# Mutating a nanobody against MJ0448

The target is MJ0448, an uncharacterized protein from Methanocaldococcus jannaschii.

Target sequence: MIKILVDNTAYKKFFAQHGFSALIEINNKRILFDAGQNSITLRENLRLFNEKEGFDYIVLSHGHYDHCDGLKYVIENDLINGKVIAHKDAFLDKYAGNRYIGIDEEIKEYLLKKADLEIIEEPYKIDKDIIVSGYVPREYEYEMEEFQCIKDGKRVKDEVNDDMFLIAKGILITGCSHSGIINVVEYGKKLSEIKGVLGGFHLVGVSDNYLNRIVDYFKSQDFWIMPMHCTGFKALTKLSQLNNFVYGHVGKIIGI

Starting nanobody, numbered sequentially along the chain: QVQLQESGGGLVQPGGSLRLSCAASGFTFSDYRMSWVRQAPGEGREWVSTISYSGGRTSYADSVKGRFTIARDNVKNTLYLLMDSLKSDDTAVYYCARDEIYFESGFDYWGQGTQVTVSS

Co-folded model of the target and the binder:
Amino acid sequence: MIKILVDNTAYKKFFAQHGFSALIEINNKRILFDAGQNSITLRENLRLFNEKEGFDYIVLSHGHYDHCDGLKYVIENDLINGKVIAHKDAFLDKYAGNRYIGIDEEIKEYLLKKADLEIIEEPYKIDKDIIVSGYVPREYEYEMEEFQCIKDGKRVKDEVNDDMFLIAKGILITGCSHSGIINVVEYGKKLSEIKGVLGGFHLVGVSDNYLNRIVDYFKSQDFWIMPMHCTGFKALTKLSQLNNFVYGHVGKIIGI
Amino acid sequence: QVQLQESGGGLVQPGGSLRLSCAASGFTFSDYRMSWVRQAPGEGREWVSTISYSGGRTSYADSVKGRFTIARDNVKNTLYLLMDSLKSDDTAVYYCARDEIYFESGFDYWGQGTQVTVSS
Repeated sequence: MIKILVDNTAYKKFFAQHGFSALIEINNKRILFDAGQNSITLRENLRLFNEKEGFDYIVLSHGHYDHCDGLKYVIENDLINGKVIAHKDAFLDKYAGNRYIGIDEEIKEYLLKKADLEIIEEPYKIDKDIIVSGYVPREYEYEMEEFQCIKDGKRVKDEVNDDMFLIAKGILITGCSHSGIINVVEYGKKLSEIKGVLGGFHLVGVSDNYLNRIVDYFKSQDFWIMPMHCTGFKALTKLSQLNNFVYGHVGKIIGI
Repeated sequence: QVQLQESGGGLVQPGGSLRLSCAASGFTFSDYRMSWVRQAPGEGREWVSTISYSGGRTSYADSVKGRFTIARDNVKNTLYLLMDSLKSDDTAVYYCARDEIYFESGFDYWGQGTQVTVSS
């Protein structure tokens, strides 16, 4: 079962927030994929789902505050029962223009010094049905928002090499797809059969040519799509016309 | 109710300094990223500075970097902007803003603003 905990759109009583988080419950494991932007939204949406238990795994899709800073709630309430899985670049100082968009310093210090942190670059199996991608190869051309980070004391372009996804019983879950959504899906196909793709496709601000390529790509696929979070309204209006489109929001529950 | 109350604006000479404060109430201040935003007469709003919820990370617009310092006190629920080496181009209403999701608009709550005027 997959529960959408944080998204830019919410159903009825749930709270919307710019960010992403999903709870995956499978094979007696509780996995938190991202944590949203702040403690209060994650806490309240968990409460509304009547979710009280801690997490056996936490997976960070990448090191941006709108995916990680909700971990303040998780840490302060001792809800980490096992491993935190991330790429090493999740902990870089990250910027959009001059605005810092990386993980809060208290969370970063906790994860690096106190958590059972599993740093990965290659595919990581949690069990037979659950795979974390690791680094996503960039084999297809894509458009990405210009980001920067600090490496070796220098401000450089951030390729977001820490962008990762999770597959649970053929459902691909992505945070923002900063490696390009086609690269995410095509790499996911090498790791598992894909029945559905959900999360942020990061199509806000892309060119019309690129957006049309994405629409054509998904039109030809056998799996359903549930684009959310950073996908953007313009992209959603086009993707929602596809036969395989599913409307996503906080409060959504996906059977697996 | 969310309330943000700015203070500390005024008239200053070029090269002068000011310290702006923003008293926050009605929410858990320490859970939120906070920003300063300014608006010059007849202009749109310009992002000035942001501070992470713990205060451990700060960032600044190029126009103010090296001259302005953002800080927060999570015990007193107060946001600060220390402005040094003020220029006529810094003349604006300065707003305290709570960093919240709003489909790329950035902020969900704003204070009343405090006027800063840099004039010889």

Nothing here has been measured: every structure and every effect on binding is a computed prediction.

## The CDR2 loop

Round 1 puts G56→N on the binder, and predicted affinity decreases relative to the parent, the best design so far. The glycine only grazes target E105, while the asparagine rests against it. Next door, binder R57 loses its salt bridge to that same glutamate, and backbone hydrogen bonds from binder S54 to target D104 and from binder S30 to target K72 disappear. Glycine allows backbone shapes that most residues resist, so replacing it may unsettle the loop. The starting design remains the parent.

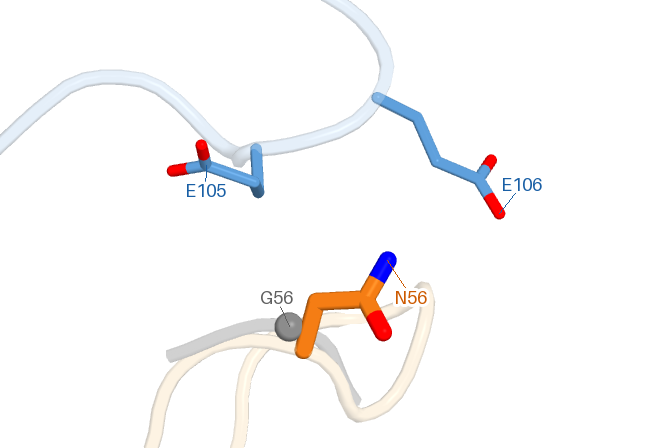
G56→N beside target E105 and E106, with the old side chain in gray, the new one in orange and target residues in blue. The close-ups each come from a single predicted structure, whose polar contacts are dashed; the text follows the consensus of the predictions, so the two can differ.

## CDR3 at target H18

In round 2, the effect of I101→V on predicted binding is strongly favorable. Valine is one carbon smaller than isoleucine and leans on target H18 just as isoleucine does. The gains appear elsewhere: binder D99 forms a salt bridge with target R99, binder D31 hydrogen-bonds to the backbone of target I40, and binder Y53 hydrogen-bonds to target E106. Those gains span all three CDRs, which suggests that less bulk here lets the whole nanobody settle more comfortably. This variant becomes the parent.

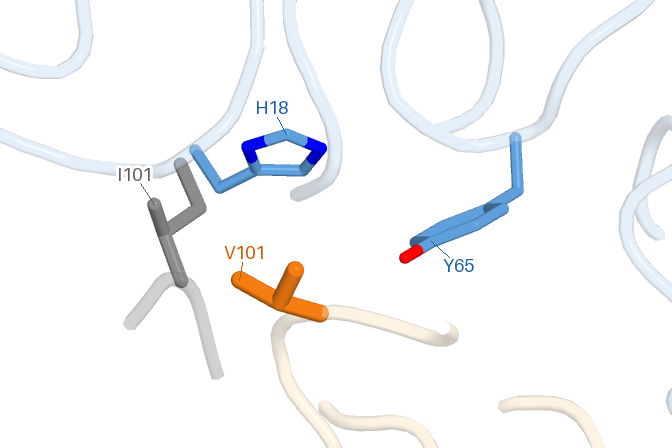
I101→V near target H18 and Y65, with the old binder laid onto the new pose.

## CDR2 at target D104

For S52→N in round 3, predicted binding to the target is much lower. The serine hydrogen-bonds to target D104, whereas the longer asparagine only brushes target Y100, G102 and D104. Binder S54 also loses its backbone bond to target D104, and the hydrogen bonds gained in round 2 vanish. New ones form, including one from binder Y53 to target D104, but evidently do not compensate. A short hydroxyl side chain seems to have just the reach this aspartate needs, and the parent keeps S52.

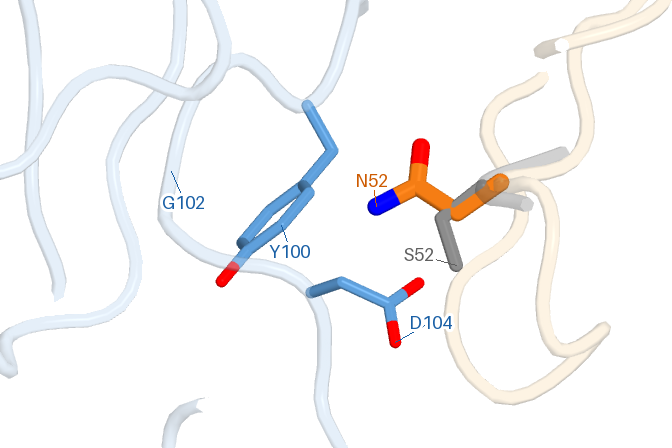
S52→N with target Y100, G102 and D104.

## The CDR3 aromatics, with CDR1 and the framework

In round 4, the binder with Q39→R/Y102→W roughly matches the parent in predicted affinity. Framework position 39 has no lasting contact with the target in either form. Binder Y102 nestles among target Y65, A96, I101, E145 and F147, hydrogen-bonds to E145, and makes backbone bonds with target Y65 and R99. In this model the tryptophan lies against target H18 and V204 instead, and the neighboring backbone bonds rearrange. The contacts do not explain why so large a shift costs so little. Neither mutation is kept.

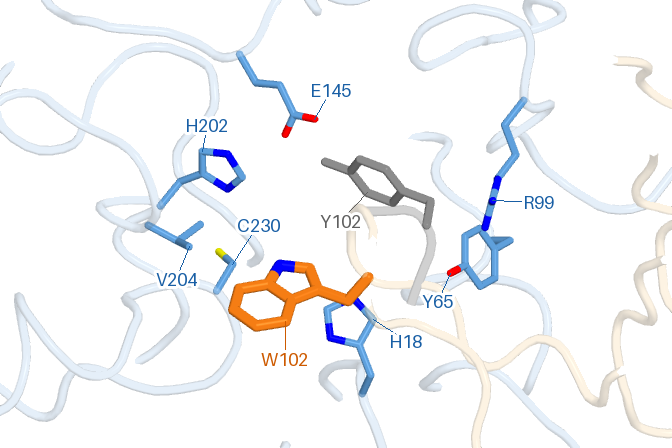
Y102→W among target H18, Y65, R99, E145, H202, V204 and C230.

Against the parent, round 5's S30→D/Y102→W variant loses on predicted affinity. Binder D30 keeps the backbone bond to target K72 and adds a salt bridge with it, while the tryptophan now occupies much the same site as the tyrosine. However, binder D99 loses its salt bridge to target R99, and binder F103 leaves target H18. Those losses may outweigh the new charge pair, though neither mutation can be blamed alone. The parent stands.

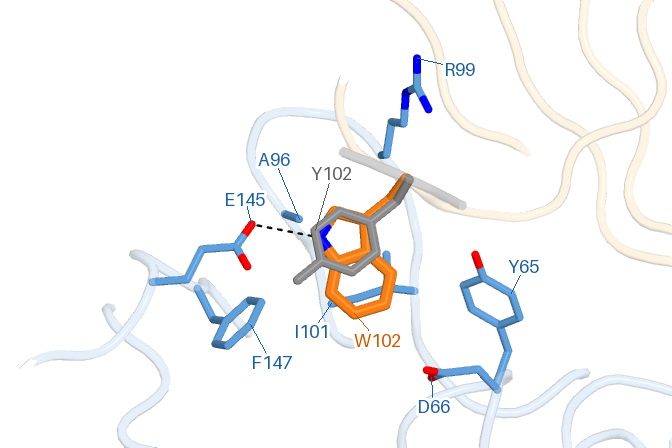
Y102→W with target Y65, D66, A96, R99, I101, E145 and F147.

Round 6 makes T50→V/V75→A/F103→H, and computed affinity decreases relative to the parent. Binder position 50 only skims the target before and after, and position 75 makes no steady contact. The histidine stays against target V204 and trades the phenylalanine's contact with target H18 for a hydrogen bond to target E145. Farther away, the bonds from binder D31 to target I40 and from binder Y53 to target E106 are lost again. The cause cannot be pinned on any one mutation, and all three are dropped.

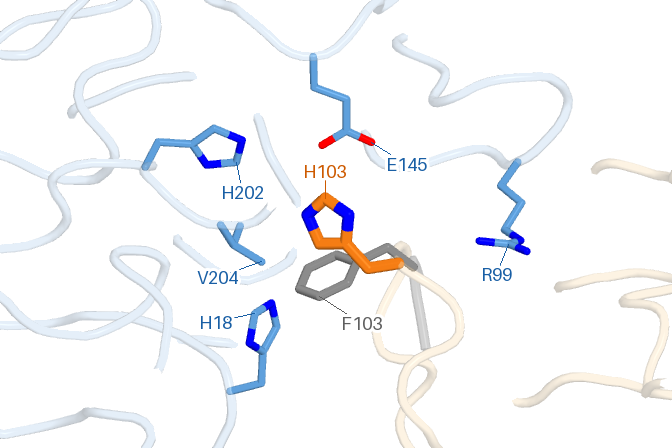
F103→H with target H18, R99, E145, H202 and V204.

## CDR3 beside target H18 and Y65

In round 7, the effect of V101→S on predicted binding is slightly favorable. Serine still sits against target H18, so that contact does not require a hydrophobic side chain. Binder Y53 draws closer to target E106, while binder E100 loses a backbone bond to target Y65 and binder Y102 eases away from target E145. The trend from isoleucine to valine to serine suggests that small size matters most at this position. S101 goes into the parent.

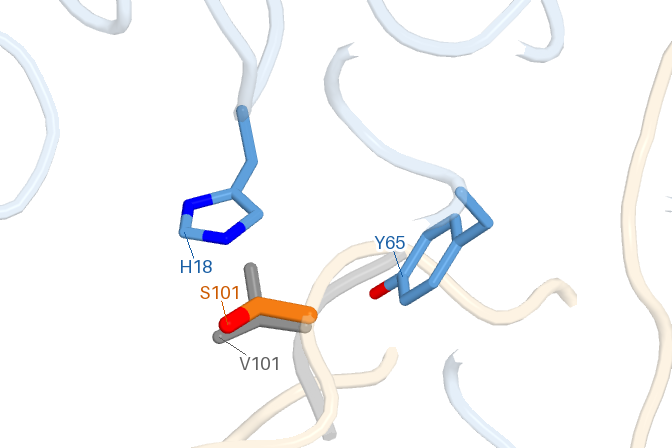
V101→S next to target H18 and Y65.

For S101→T/Y102→W in round 8, modelled binding holds steady. Threonine touches target H18 as serine does. The tryptophan keeps the tyrosine's neighbors, adds a hydrogen bond to target E145, and makes its backbone bond with target R99 in place of Y65. Meanwhile, binder D31 slips off target S39 and binder F103 off target V204. Gains and losses appear to cancel, and the parent is unchanged.

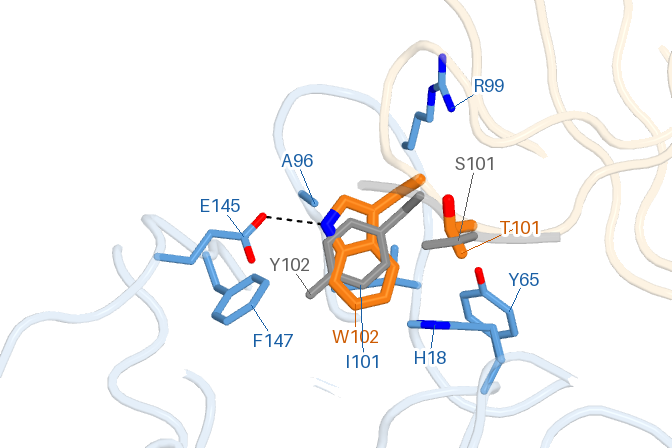
S101→T/Y102→W with target H18, Y65, A96, R99, I101, E145 and F147.

## Around target K72 and the acidic stretch

In round 9, the binder with S30→D/Y53→W/Y102→W is predicted to match the parent. Binder D30 again pairs with target K72, and W102 spreads out to touch target E145 and H202. Binder W53 covers the same target residues as the tyrosine (D69, K72, D104, E106 and I107) but lacks its hydrogen bonds to D104 and E106. Binder R57 also loses its salt bridge to target E105. The larger rings seem to fit, but the combination brings no net gain and is set aside.

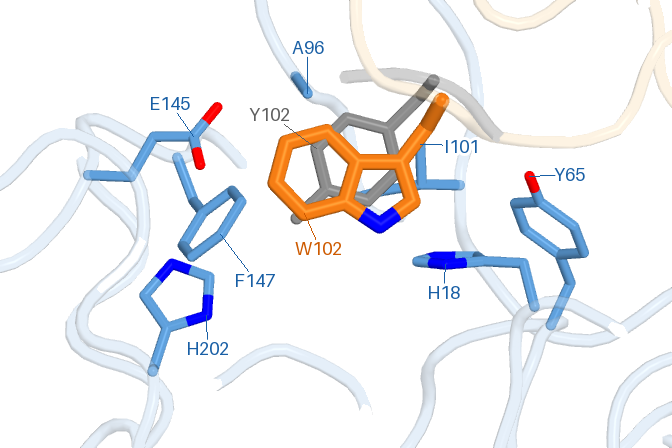
Y102→W with target H18, Y65, A96, I101, E145, F147 and H202.

Against the parent, the Y53→W/R57→S variant of round 10 loses on predicted affinity. Once more, W53 keeps the tyrosine's neighbors without its hydrogen bonds. Binder S57 still touches target Y100 and bonds to the backbone of target E105, but the arginine's salt bridges to target D93 and E105 are gone. Giving up both sets of polar contacts may be too much on such an acidic surface, although this round cannot separate them. Neither mutation is carried forward.

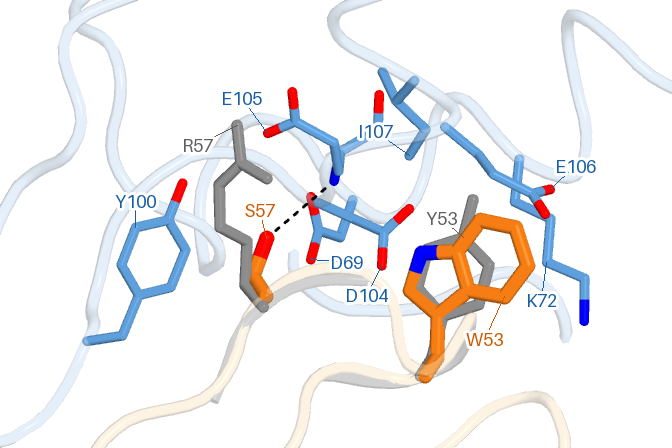
Y53→W/R57→S with target D69, K72, Y100, D104, E105, E106 and I107.

Round 11 introduces D31→L/S54→H, and predicted affinity falls far below the parent's. In the parent, D31 forms a salt bridge with target K72, touches target S39 and I40, and bonds to the I40 backbone. Binder S54 holds target D104 through both backbone and side chain. The variant cannot be placed reliably on the target, so its contacts are unknown. Leucine cannot form a salt bridge and histidine is much bulkier than serine, so either or both could be responsible. The parent stays as it is.

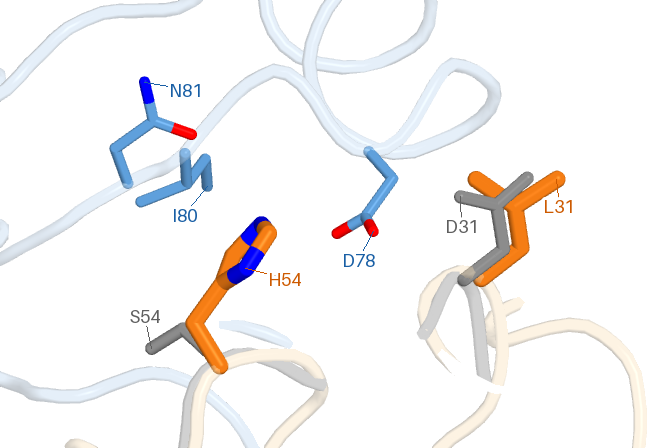
D31→L/S54→H with target D78, I80 and N81, the old binder laid onto the new pose.

## CDR3 from target E145 to H18

In round 12, the effect of K65→Y/Y102→W/F103→H/S105→H on predicted binding is slightly favorable. Binder W102 retains the tyrosine's contacts with target Y65, A96, I101 and F147 and extends to target D66 and R99. Binder H103 gives up the phenylalanine's contact with target V204. Both new rings carry an NH group suited to a carboxylate, and both residues hydrogen-bond to target E145.

Replacing binder K65 also removes a positive charge near target R155, which may relieve some repulsion, though neither the new tyrosine nor binder H105 holds a contact with the target. No single mutation can claim the small gain, and all four pass into the parent.

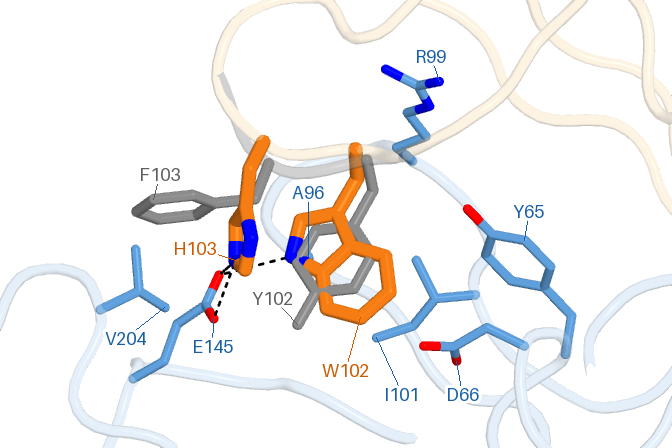
Y102→W/F103→H with target Y65, D66, A96, R99, I101, E145 and V204.

For E100→Q in round 13, predicted binding is about level. The glutamate lies against target H18 and hydrogen-bonds to its backbone. Glutamine loses those contacts but keeps the backbone bonds to target Q37 and Y65, and binder D31 regains its touch on target S39. The main chain may matter more than the charge here. The parent retains E100.

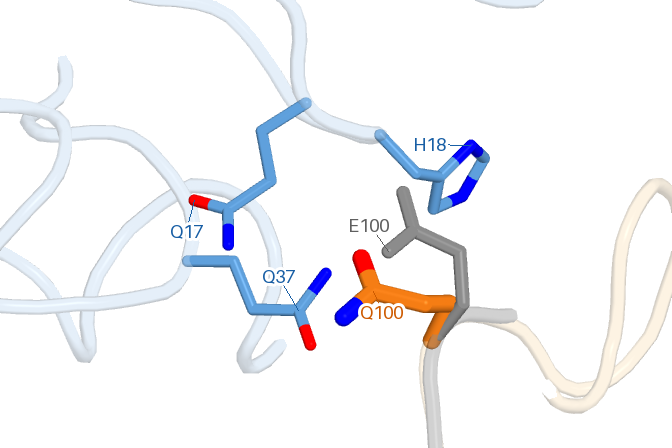
E100→Q near target Q17, H18 and Q37.

## The edges of CDR2 and CDR1

In round 14, the binder with R57→S matches the parent in computed affinity. As in round 10, salt bridges to target D93 and E105 give way to a hydrogen bond with the E105 backbone, and contact with target Y100 survives. The arginine also sits near the like charge of target K108, so removing it may shed repulsion along with attraction. The tie hints that Y53→W contributed to the loss in round 10, although the parent was different then. R57 stays.

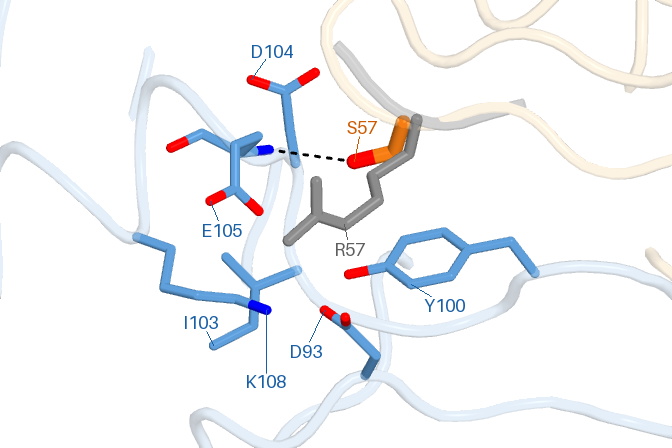
R57→S with target D93, Y100, I103, D104, E105 and K108.

Against the parent, round 15's T28→E/S30→D/R57→S variant loses heavily on predicted affinity. In the parent, T28 just grazes target I40, S30 makes a backbone bond to target K72, and R57 pairs with target D93 and E105. No trustworthy arrangement of the new complex emerges, so there are no contacts to compare. R57→S alone is neutral on this parent, which points to the CDR1 mutations or to the combination. Each mutation makes the binder more negative, and together they may be repelled by the target's acidic surface. None is kept.

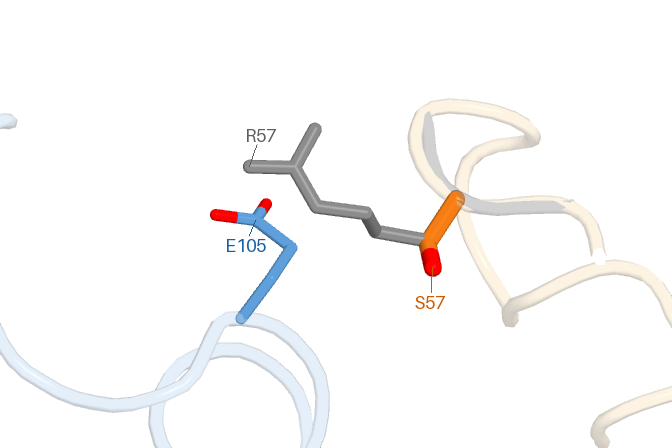
R57→S beside target E105, with the old binder laid onto the new pose.

## The whole interface

The best design overall comes from round 12. It carries K65→Y/I101→S/Y102→W/F103→H/S105→H relative to the starting nanobody and is predicted to bind far better.

Final sequence: QVQLQESGGGLVQPGGSLRLSCAASGFTFSDYRMSWVRQAPGEGREWVSTISYSGGRTSYADSVYGRFTIARDNVKNTLYLLMDSLKSDDTAVYYCARDESWHEHGFDYWGQGTQVTVSS

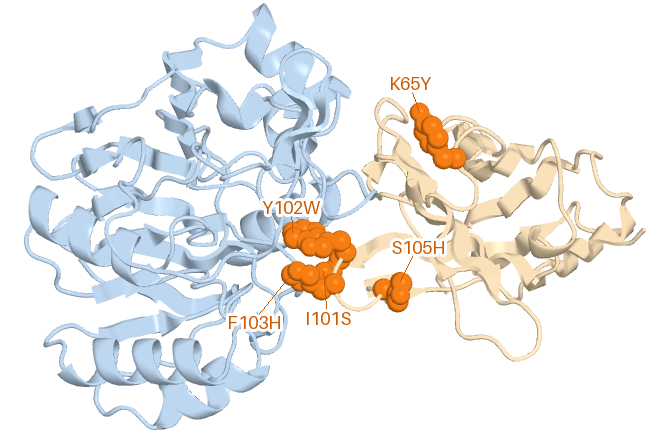
The final complex, with the target in pale blue, the binder in pale orange and the side chains that differ from the start as orange spheres.

In CDR3, the predictions most clearly favor a small residue at binder position 101, against target H18: valine does far better than isoleucine, and serine slightly better again. At binder position 102, a large aromatic, either tyrosine or tryptophan, suits the site lined by target Y65, A96, I101 and F147. Hydrogen-bond donors at 102 and 103 can engage target E145, though a predicted gain appears only as part of a larger set of mutations.

In CDR2 and CDR1, the predictions favor keeping the polar network. That means short hydroxyl side chains at binder 52 and 54 for target D104, tyrosine at 53 to bond with target E106, glycine at 56, and aspartate at 31 for target K72 and I40. The evidence for positions 31, 53 and 54 comes from contacts and combined mutations, so it is less direct. The charges on binder R57 and E100 can each be removed with little predicted cost.

What the predictions disfavor is extra bulk at binder positions 52, 56 and 101, the joint loss of D31 and S54, and several shifts toward negative charge at once across CDR1 and CDR2.